Designing a helical minibinder against ribosomal protein uL13

The binder covered a strongly basic surface of the large ribosomal subunit protein uL13, spanning helices, loops and a short strand, with a few aromatic rings among the arginines and lysines. All statements about binding here, structures and outcomes alike, came from computation rather than measurement.

Target sequence: MEVIDAKNTILGRMATEVAKKAMSGEEIAIINSEFAVISGKKEDIFKKYLERKQRGTPQHGPFFPSSPDQIVRRTIRGMLPYKTKKGKEAFRRIKTYVGIPEKYKNMECRKIGKQIDKLKCNFVFIHELSKFLNGKK

Starting binder, 74 residues: MSEEEKEEERENLLINAKMSLEDIFMYSNQLAYYYQQAMKTGDKEDIRQAIKAAQGIREEAKVFIDNLEDALKL

The two are predicted to dock like this:
């Protein structure tokens, strides 16, 4: 099990690397999912994710909760051929968490991808996006 | 596998299934839209898009079922 700390990490770059590792057979736990970031302007990101969730549909269909760990998990799914046997198995090797689960509290963790200290633009934390999507508009 | 590990894996499989369910709703909305357009226009492209949306429902339903069946095994 490889433990990856998502805090202050750009989601898309991390998700690509995690998907590659999982396809190669690695077991991966992602912690601190709520502190991952998406680069860009807040309004643009919120609009984009709200439109994806609703996909231009009028007020039909249930709203599903979008916790920070599930937002990260869904992003990684988009990097995998999850409809195939190999992609399904790779996706099951990935676990995502809010905060640090007790079982990983004393384990070494790694950073991968690109961190916010290297960003030259605005960003939004996943916890902010989650709060917006869960009906706090 | 411990009972706690089984419960966590079951929960993750249910979360995976939820993502497919979300996609089924998305494809269902697309299907309704393109089917209504096909009824109005008779345009073959609207029909093709309705078929594509229905195929999306079928594929996500397979993934949904697979995850739930795996969850039942735990």
């Amino acid at each position: 099990m490889e433990v990856i700390d998502a805090k202050n990490t750009i989601l898309g770059r991390m998700a690509t690397e995690v998907a590659k590792k999982a396809m190669s057979g690695e077991e991966i736990a992602i912690i601190n999912s709520e502190f991952a970031v998406i680069s860009g302007k807040k309004e643009d990101i919120f609009k984009k994710y709200l439109e994806r969730k609703q996909r231009g549909t009028p007020q039909h269909g249930p709203f599903f909760p979008s916790s920070p760990d599930q937002i990260v998990r869904r992003t990684i799914r988009g990097m995998l051929p999850y409809k195939t046997k190999k992609g399904k198995e790779a996706f099951r090797r990935i676990k995502t968490y809010v905060g640090i689960p007790e079982k990983y509290k004393n384990m070494e963790c790694r950073k991968i991808g690109k961190q916010i200290d290297k960003l030259k633009c605005n960003f939004v934390f996943i916890h902010e996006l989650s709060k917006f999507l869960n009906g706090k508009k | 596998m411990s009972e706690e590990e089984k419960e966590e894996e079951r929960e993750n499989l249910l979360i995976n299934a939820k993502m497919s369910l979300e996609d089924i709703f998305m494809y269902s909305n697309q299907l309704a839209y393109y089917y209504q357009q096909a009824m109005k226009t008779g345009d073959k492209e609207d029909i093709r898009q309705a078929i594509k949306a229905a195929q999306g429902i079928r594929e996500e339903a397979k993934v949904f079922i697979d995850n739930l069946e795996d969850a039942l095994k735990l």

The binder's first helix made most of the contacts, running from the target's strand at K95 and Y97, past its helical R73, R74 and R77, to its loop around T57 and F64. The second helix met target Y82, K83, K88 and R92. Each mutant was made from the working design, meaning the best one up to that point.

The first mutant combined F25->R and D66->Y, and the calculation disfavored it. On the first helix, F25 had rested against target P62 and F64, whereas arginine made a hydrogen bond to the P62 backbone. On the second, Y66 gained packing against target K88 and R92, but binder D70 lost its salt bridge to K88. Either loss could have outweighed the gains, and the starting design stayed.

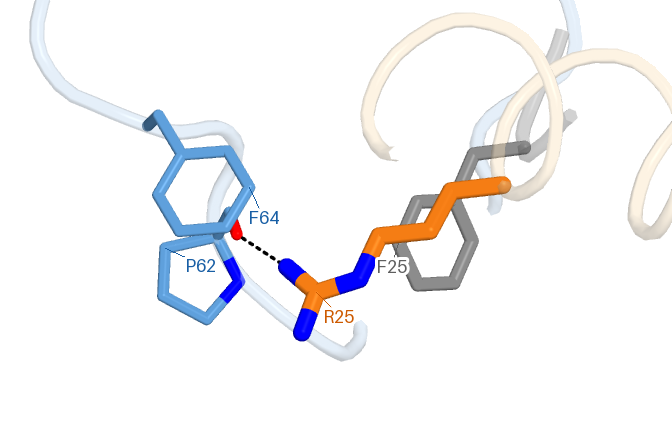
F25->R beside target P62 and F64, with the old side chain gray, the new one orange and target residues blue. Dashes in these pictures mark polar contacts in a single prediction; the text follows the consensus of the predictions, so the two can differ.

Next came M19->F, M26->I and Q30->D, a set favored by the calculation. F19 kept methionine's contacts with target R73, R74, R77 and F91 and also reached Q70, plausibly because a flat ring lies well against long side chains. I26 added target G56 to its contact with R55, and D30 formed a salt bridge with R55, which glutamine had only grazed. No swap could be credited alone, and all three entered the working design.

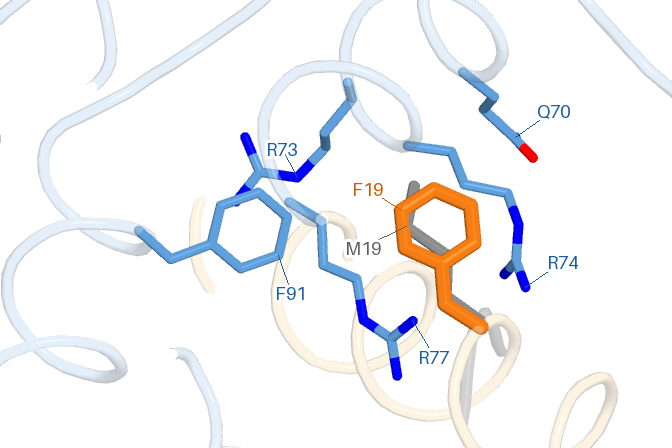
M19->F among target Q70, R73, R74, R77 and F91.

The mutant with E9->W, N16->I and F25->M was strongly disfavored and was dropped. W9 lay against target K88, E89 and R92 but could not replace glutamate's salt bridges to R92 and K95. I16 lacked the amide that had hydrogen-bonded to target R73, and M25 left target G56, T57 and P58 for F63. Binder E8 also changed partners, suggesting that the helix had shifted.

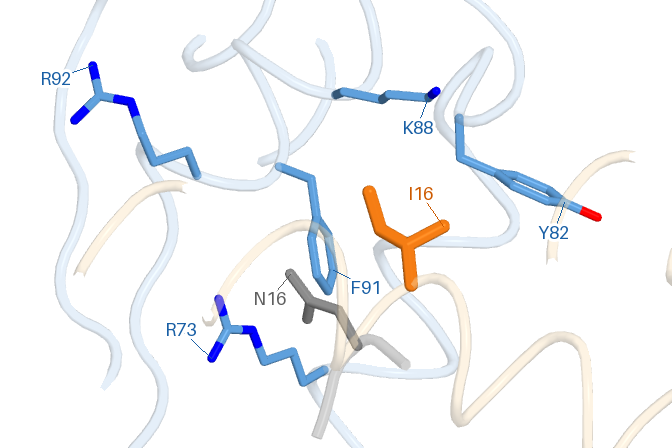
N16->I with target R73, Y82, K88, F91 and R92.

With I26->W, E60->R and D70->L, the calculation came out heavily against the mutant. It produced no reliable placement of the binder, so only the old contacts offered clues. E60 had paired with target R77 and K83, and D70 with target K88 and R92. Reversing one charge and removing the other probably suited this basic patch poorly, while tryptophan may have crowded target R55 and G56.

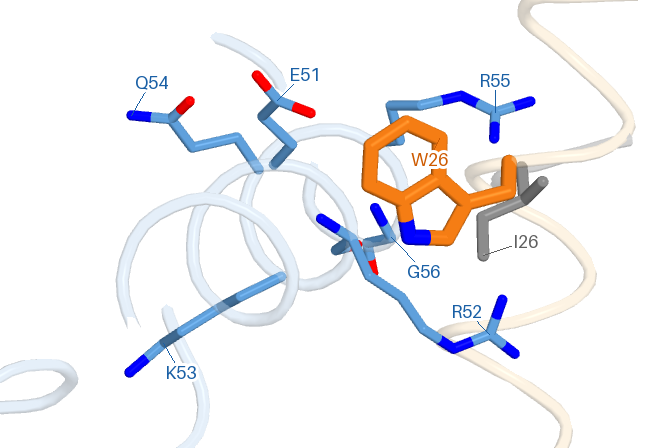
I26->W laid onto the earlier design's pose, near target E51 through G56.

E8->F, N16->E and F25->Q together were also strongly disfavored. The model could not settle on a bound arrangement. The swaps removed the carboxylate that had engaged target Y97 and K103, the amide facing target R73, and the ring against the target's P58 loop. An acid near R73 might have looked attractive, but it did not rescue this combination.

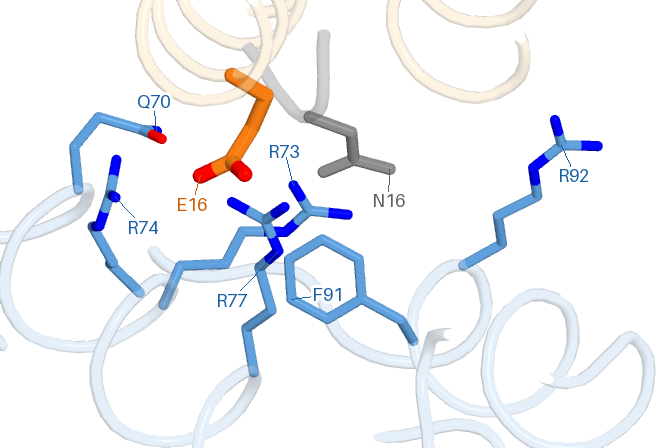
N16->E with target Q70, R73, R74, R77, F91 and R92.

The calculation was about indifferent to Y34->H with D66->E. Neither tyrosine nor histidine at binder position 34 had a lasting target contact, and either acid at 66 only brushed target K88. That fit two positions at or beyond the rim of the interface, and the working design was unchanged.

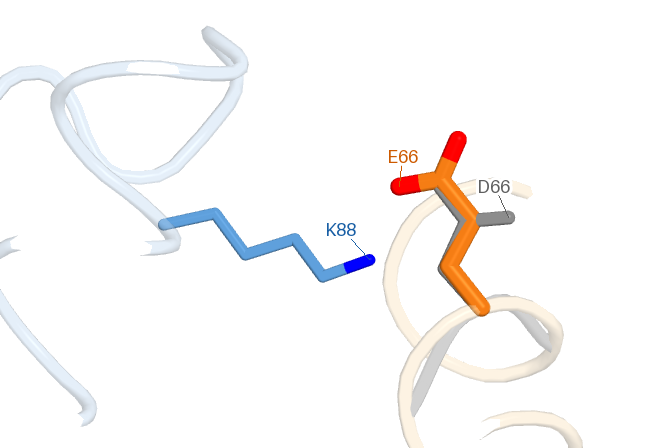
D66->E next to target K88.

Pairing E9->K with F19->L gave a disfavored mutant. K9 lost the salt bridges to target R92 and K95 and found no stable partner, as might be expected of a lysine facing positive charges. L19 stayed in phenylalanine's site but no longer reached target Q70. Both swaps could have contributed, and neither was kept.

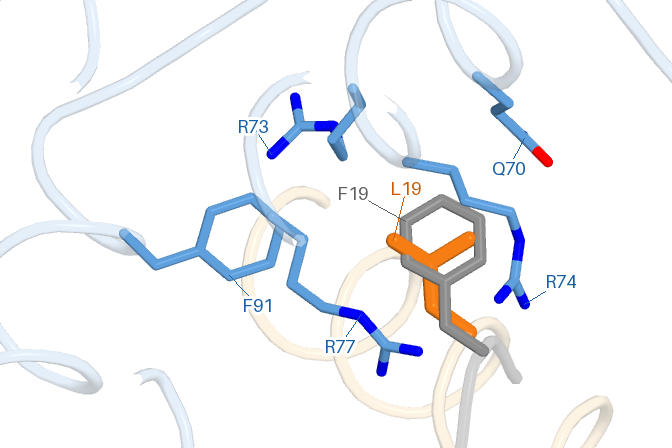
F19->L among target Q70, R73, R74, R77 and F91.

The swaps E8->Q, E22->L and Y27->F were disfavored by a wide margin. No trustworthy complex emerged. E8 had formed a salt bridge with target K103 and E22 with target R74, while Y27 had scarcely met target K83. Losing the two acids therefore seemed a likelier cause than losing the tyrosine hydroxyl.

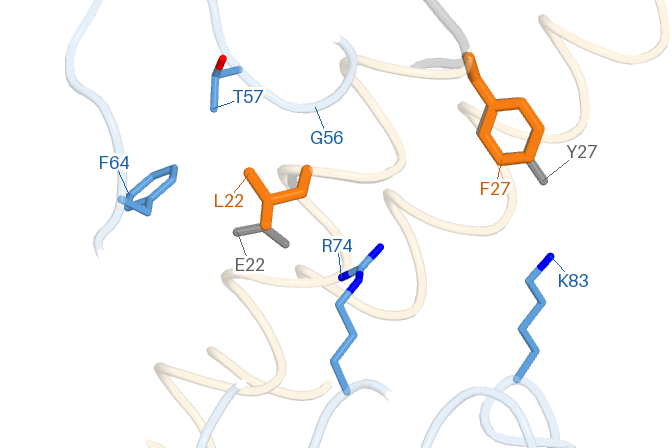
E22->L and Y27->F laid onto the earlier design's pose, with target G56, T57, F64, R74 and K83.

F19->Y came with N29->S, and the calculation strongly disfavored the pair. Y19 still touched target R74, R77 and F91 but lost Q70 and R73, perhaps because the site had little room for a hydroxyl. The shorter S29 gave up the hydrogen bond to the target's R55 backbone. Farther away, binder E8 lost target Y97 and binder E9 lost target R92, so two modest swaps apparently disturbed much of the helix.

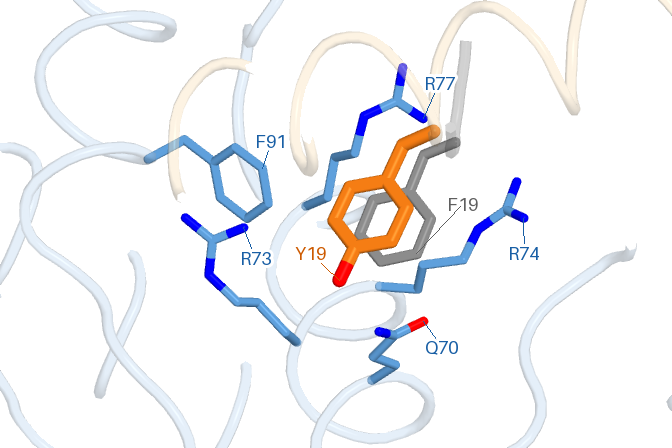
F19->Y among target Q70, R73, R74, R77 and F91.

A mutant carrying E9->W and D23->Q was heavily disfavored. Its position on the target was uncertain. E9 had bridged target R92 and K95, and D23 target R74 and R77. Glutamine can hydrogen-bond but has no charge, so the pair presumably cost electrostatic attraction at two separate sites.

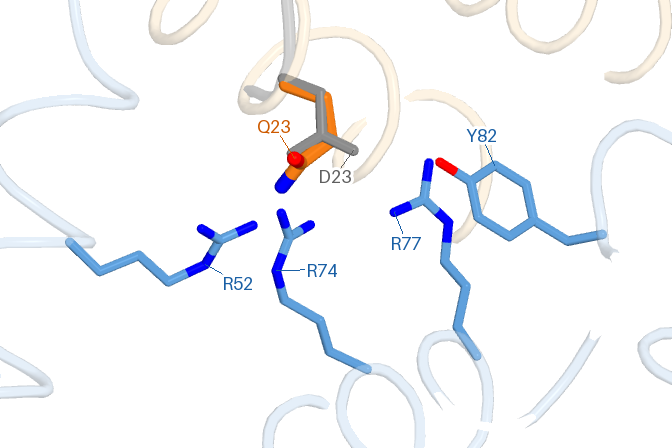
D23->Q laid onto the earlier design's pose, with target R52, R74, R77 and Y82.

For K18->T plus E59->Y, the calculation was again strongly unfavorable, and it gave no dependable pose. K18 had lain along target F64 while hydrogen-bonding to Q70 and the P65 backbone, a reach that threonine probably could not match. E59 had made a salt bridge with target K83, which neutral tyrosine could not supply. The working design stood.

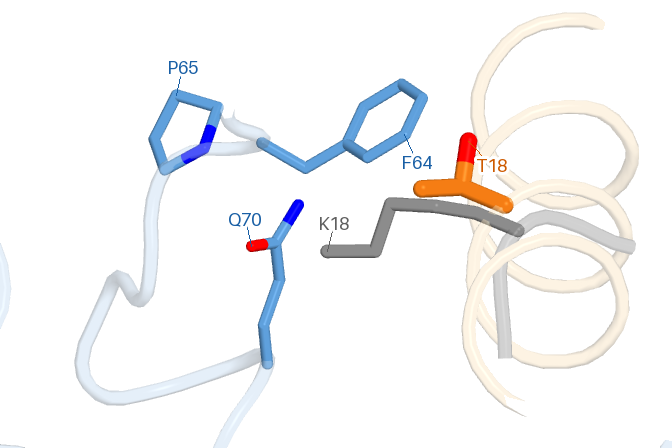
K18->T with target F64, P65 and Q70.

N12->F was then combined with D66->E, and the calculation favored the result. Asparagine had touched only target K95, whereas F12 packed against R73, K95 and Y97, spanning the target's helix and strand. E66 remained marginal, near target K88 and R92. Binder N67 gained a hydrogen bond to target R92, although the salt bridges from binder E9 to R92 and binder D70 to K88 were lost. Since D66->E had appeared earlier in a neutral mutant, F12 was the likelier source of the gain, though it was never tested alone. Both swaps joined the working design.

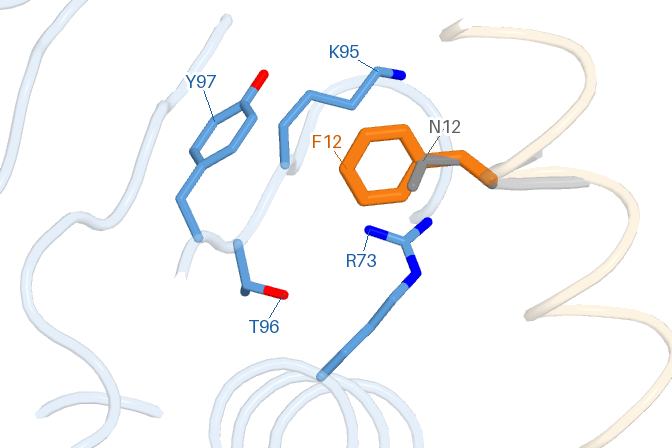
N12->F with target R73, K95, T96 and Y97.

On the second helix, E60->I, N67->Y and D70->Y were strongly disfavored as a group. The binder could not be placed with confidence. E60 had held target R77, Y82 and K83, while N67 and D70 had both engaged target R92. Bulky neutral side chains seemed poor substitutes for that polar network.

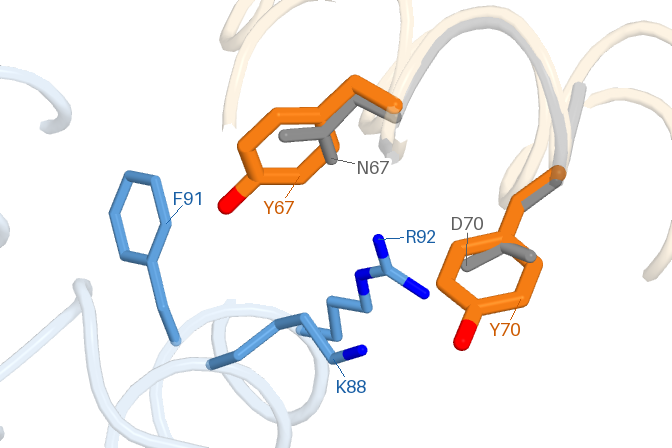
N67->Y and D70->Y laid onto the earlier design's pose, near target K88, F91 and R92.

Another mutant brought together F12->Y, E22->L and Y27->K, which the calculation sharply disfavored. Y12 hydrogen-bonded to the target's T96 backbone but no longer rested on Y97. L22 exchanged the salt bridge with target R74 for contact with F64, and K27 put a positive charge near target K83. Binder K18 also lost its hold on target F64, P65 and Q70, leaving several possible causes.

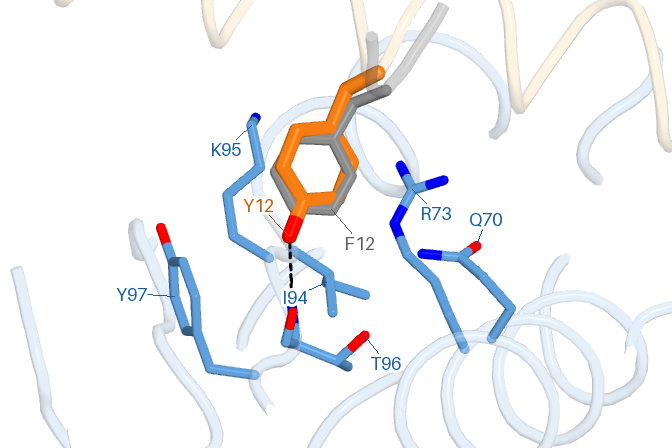
F12->Y with target Q70, R73 and I94 through Y97.

N29->P, E59->L and N67->S were disfavored together. P29 lost the hydrogen bond to the target's R55 backbone, and proline also tends to strain a helix. L59 touched target K83 without the former salt bridge, and S67 lost target R92. Gains elsewhere, including a restored bridge from binder E9 to R92, apparently did not compensate.

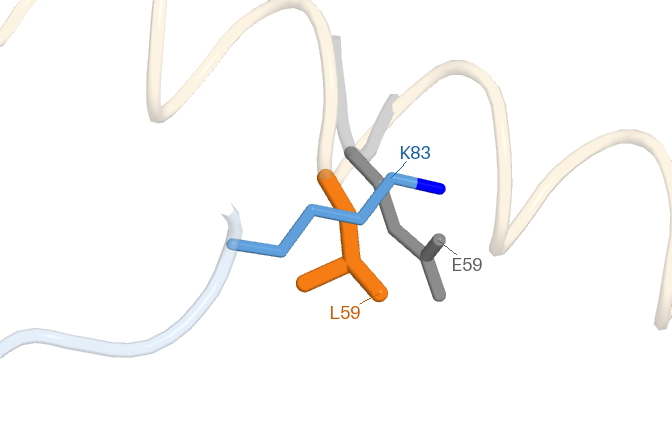
E59->L beside target K83.

E8->H with E66->T was disfavored by the calculation and was not kept. H8 still leaned on target Y97 but lost the hydrogen bond to it and the salt bridge to target K103. T66 was as peripheral as glutamate had been, although binder E59 lost its bridge to target K83. The contacts pointed mainly to position 8, without isolating it.

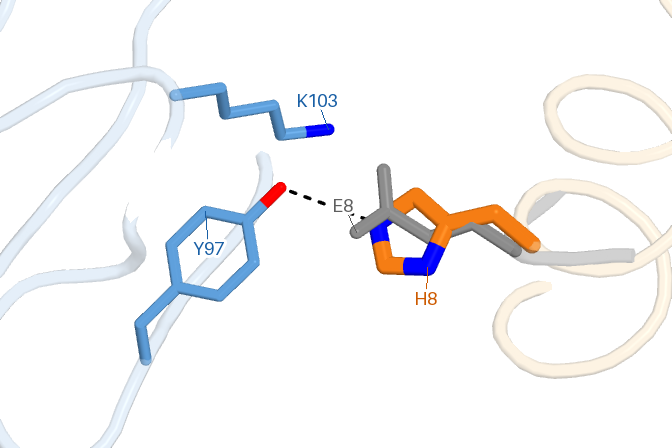
E8->H beside target Y97 and K103.

The best design overall carried N12->F, M19->F, M26->I, Q30->D and D66->E. The calculation strongly favored it over the start, and its interface was predicted with confidence.

Final sequence: MSEEEKEEEREFLLINAKFSLEDIFIYSNDLAYYYQQAMKTGDKEDIRQAIKAAQGIREEAKVFIENLEDALKL

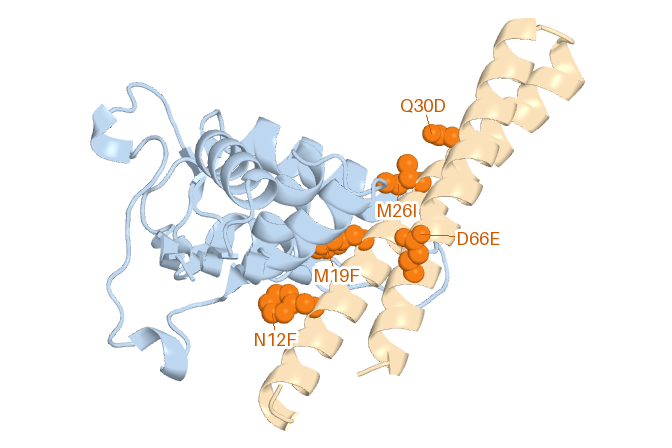
The whole final complex, with the target pale blue, the binder pale orange and side chains that differ from the start as orange spheres.

Taken together, the predictions favored a binder with aromatic packing surrounded by acids. On the first helix, that meant F12 against target R73, K95 and Y97, F19 among target Q70, R73, R74, R77 and F91, and F25 and I26 around target G56. Acids at binder positions 8, 9, 22, 23 and 30 matched target K103, K95, R74, R77 and R55, while those at 59, 60 and 70 met target K83, R77 and R92. Binder N16, K18, N29 and N67 supplied hydrogen bonds, and positions 34 and 66 appeared to matter little.

The predictions went against mutants that replaced the paired acids with neutral or basic side chains, shortened K18, put tyrosine at 12, put leucine or tyrosine at 19, or removed the ring at 25. Because the swaps always came in groups, each of these preferences was an inference, but the favored pattern was to add packing while keeping the acids that faced the target's positive charges.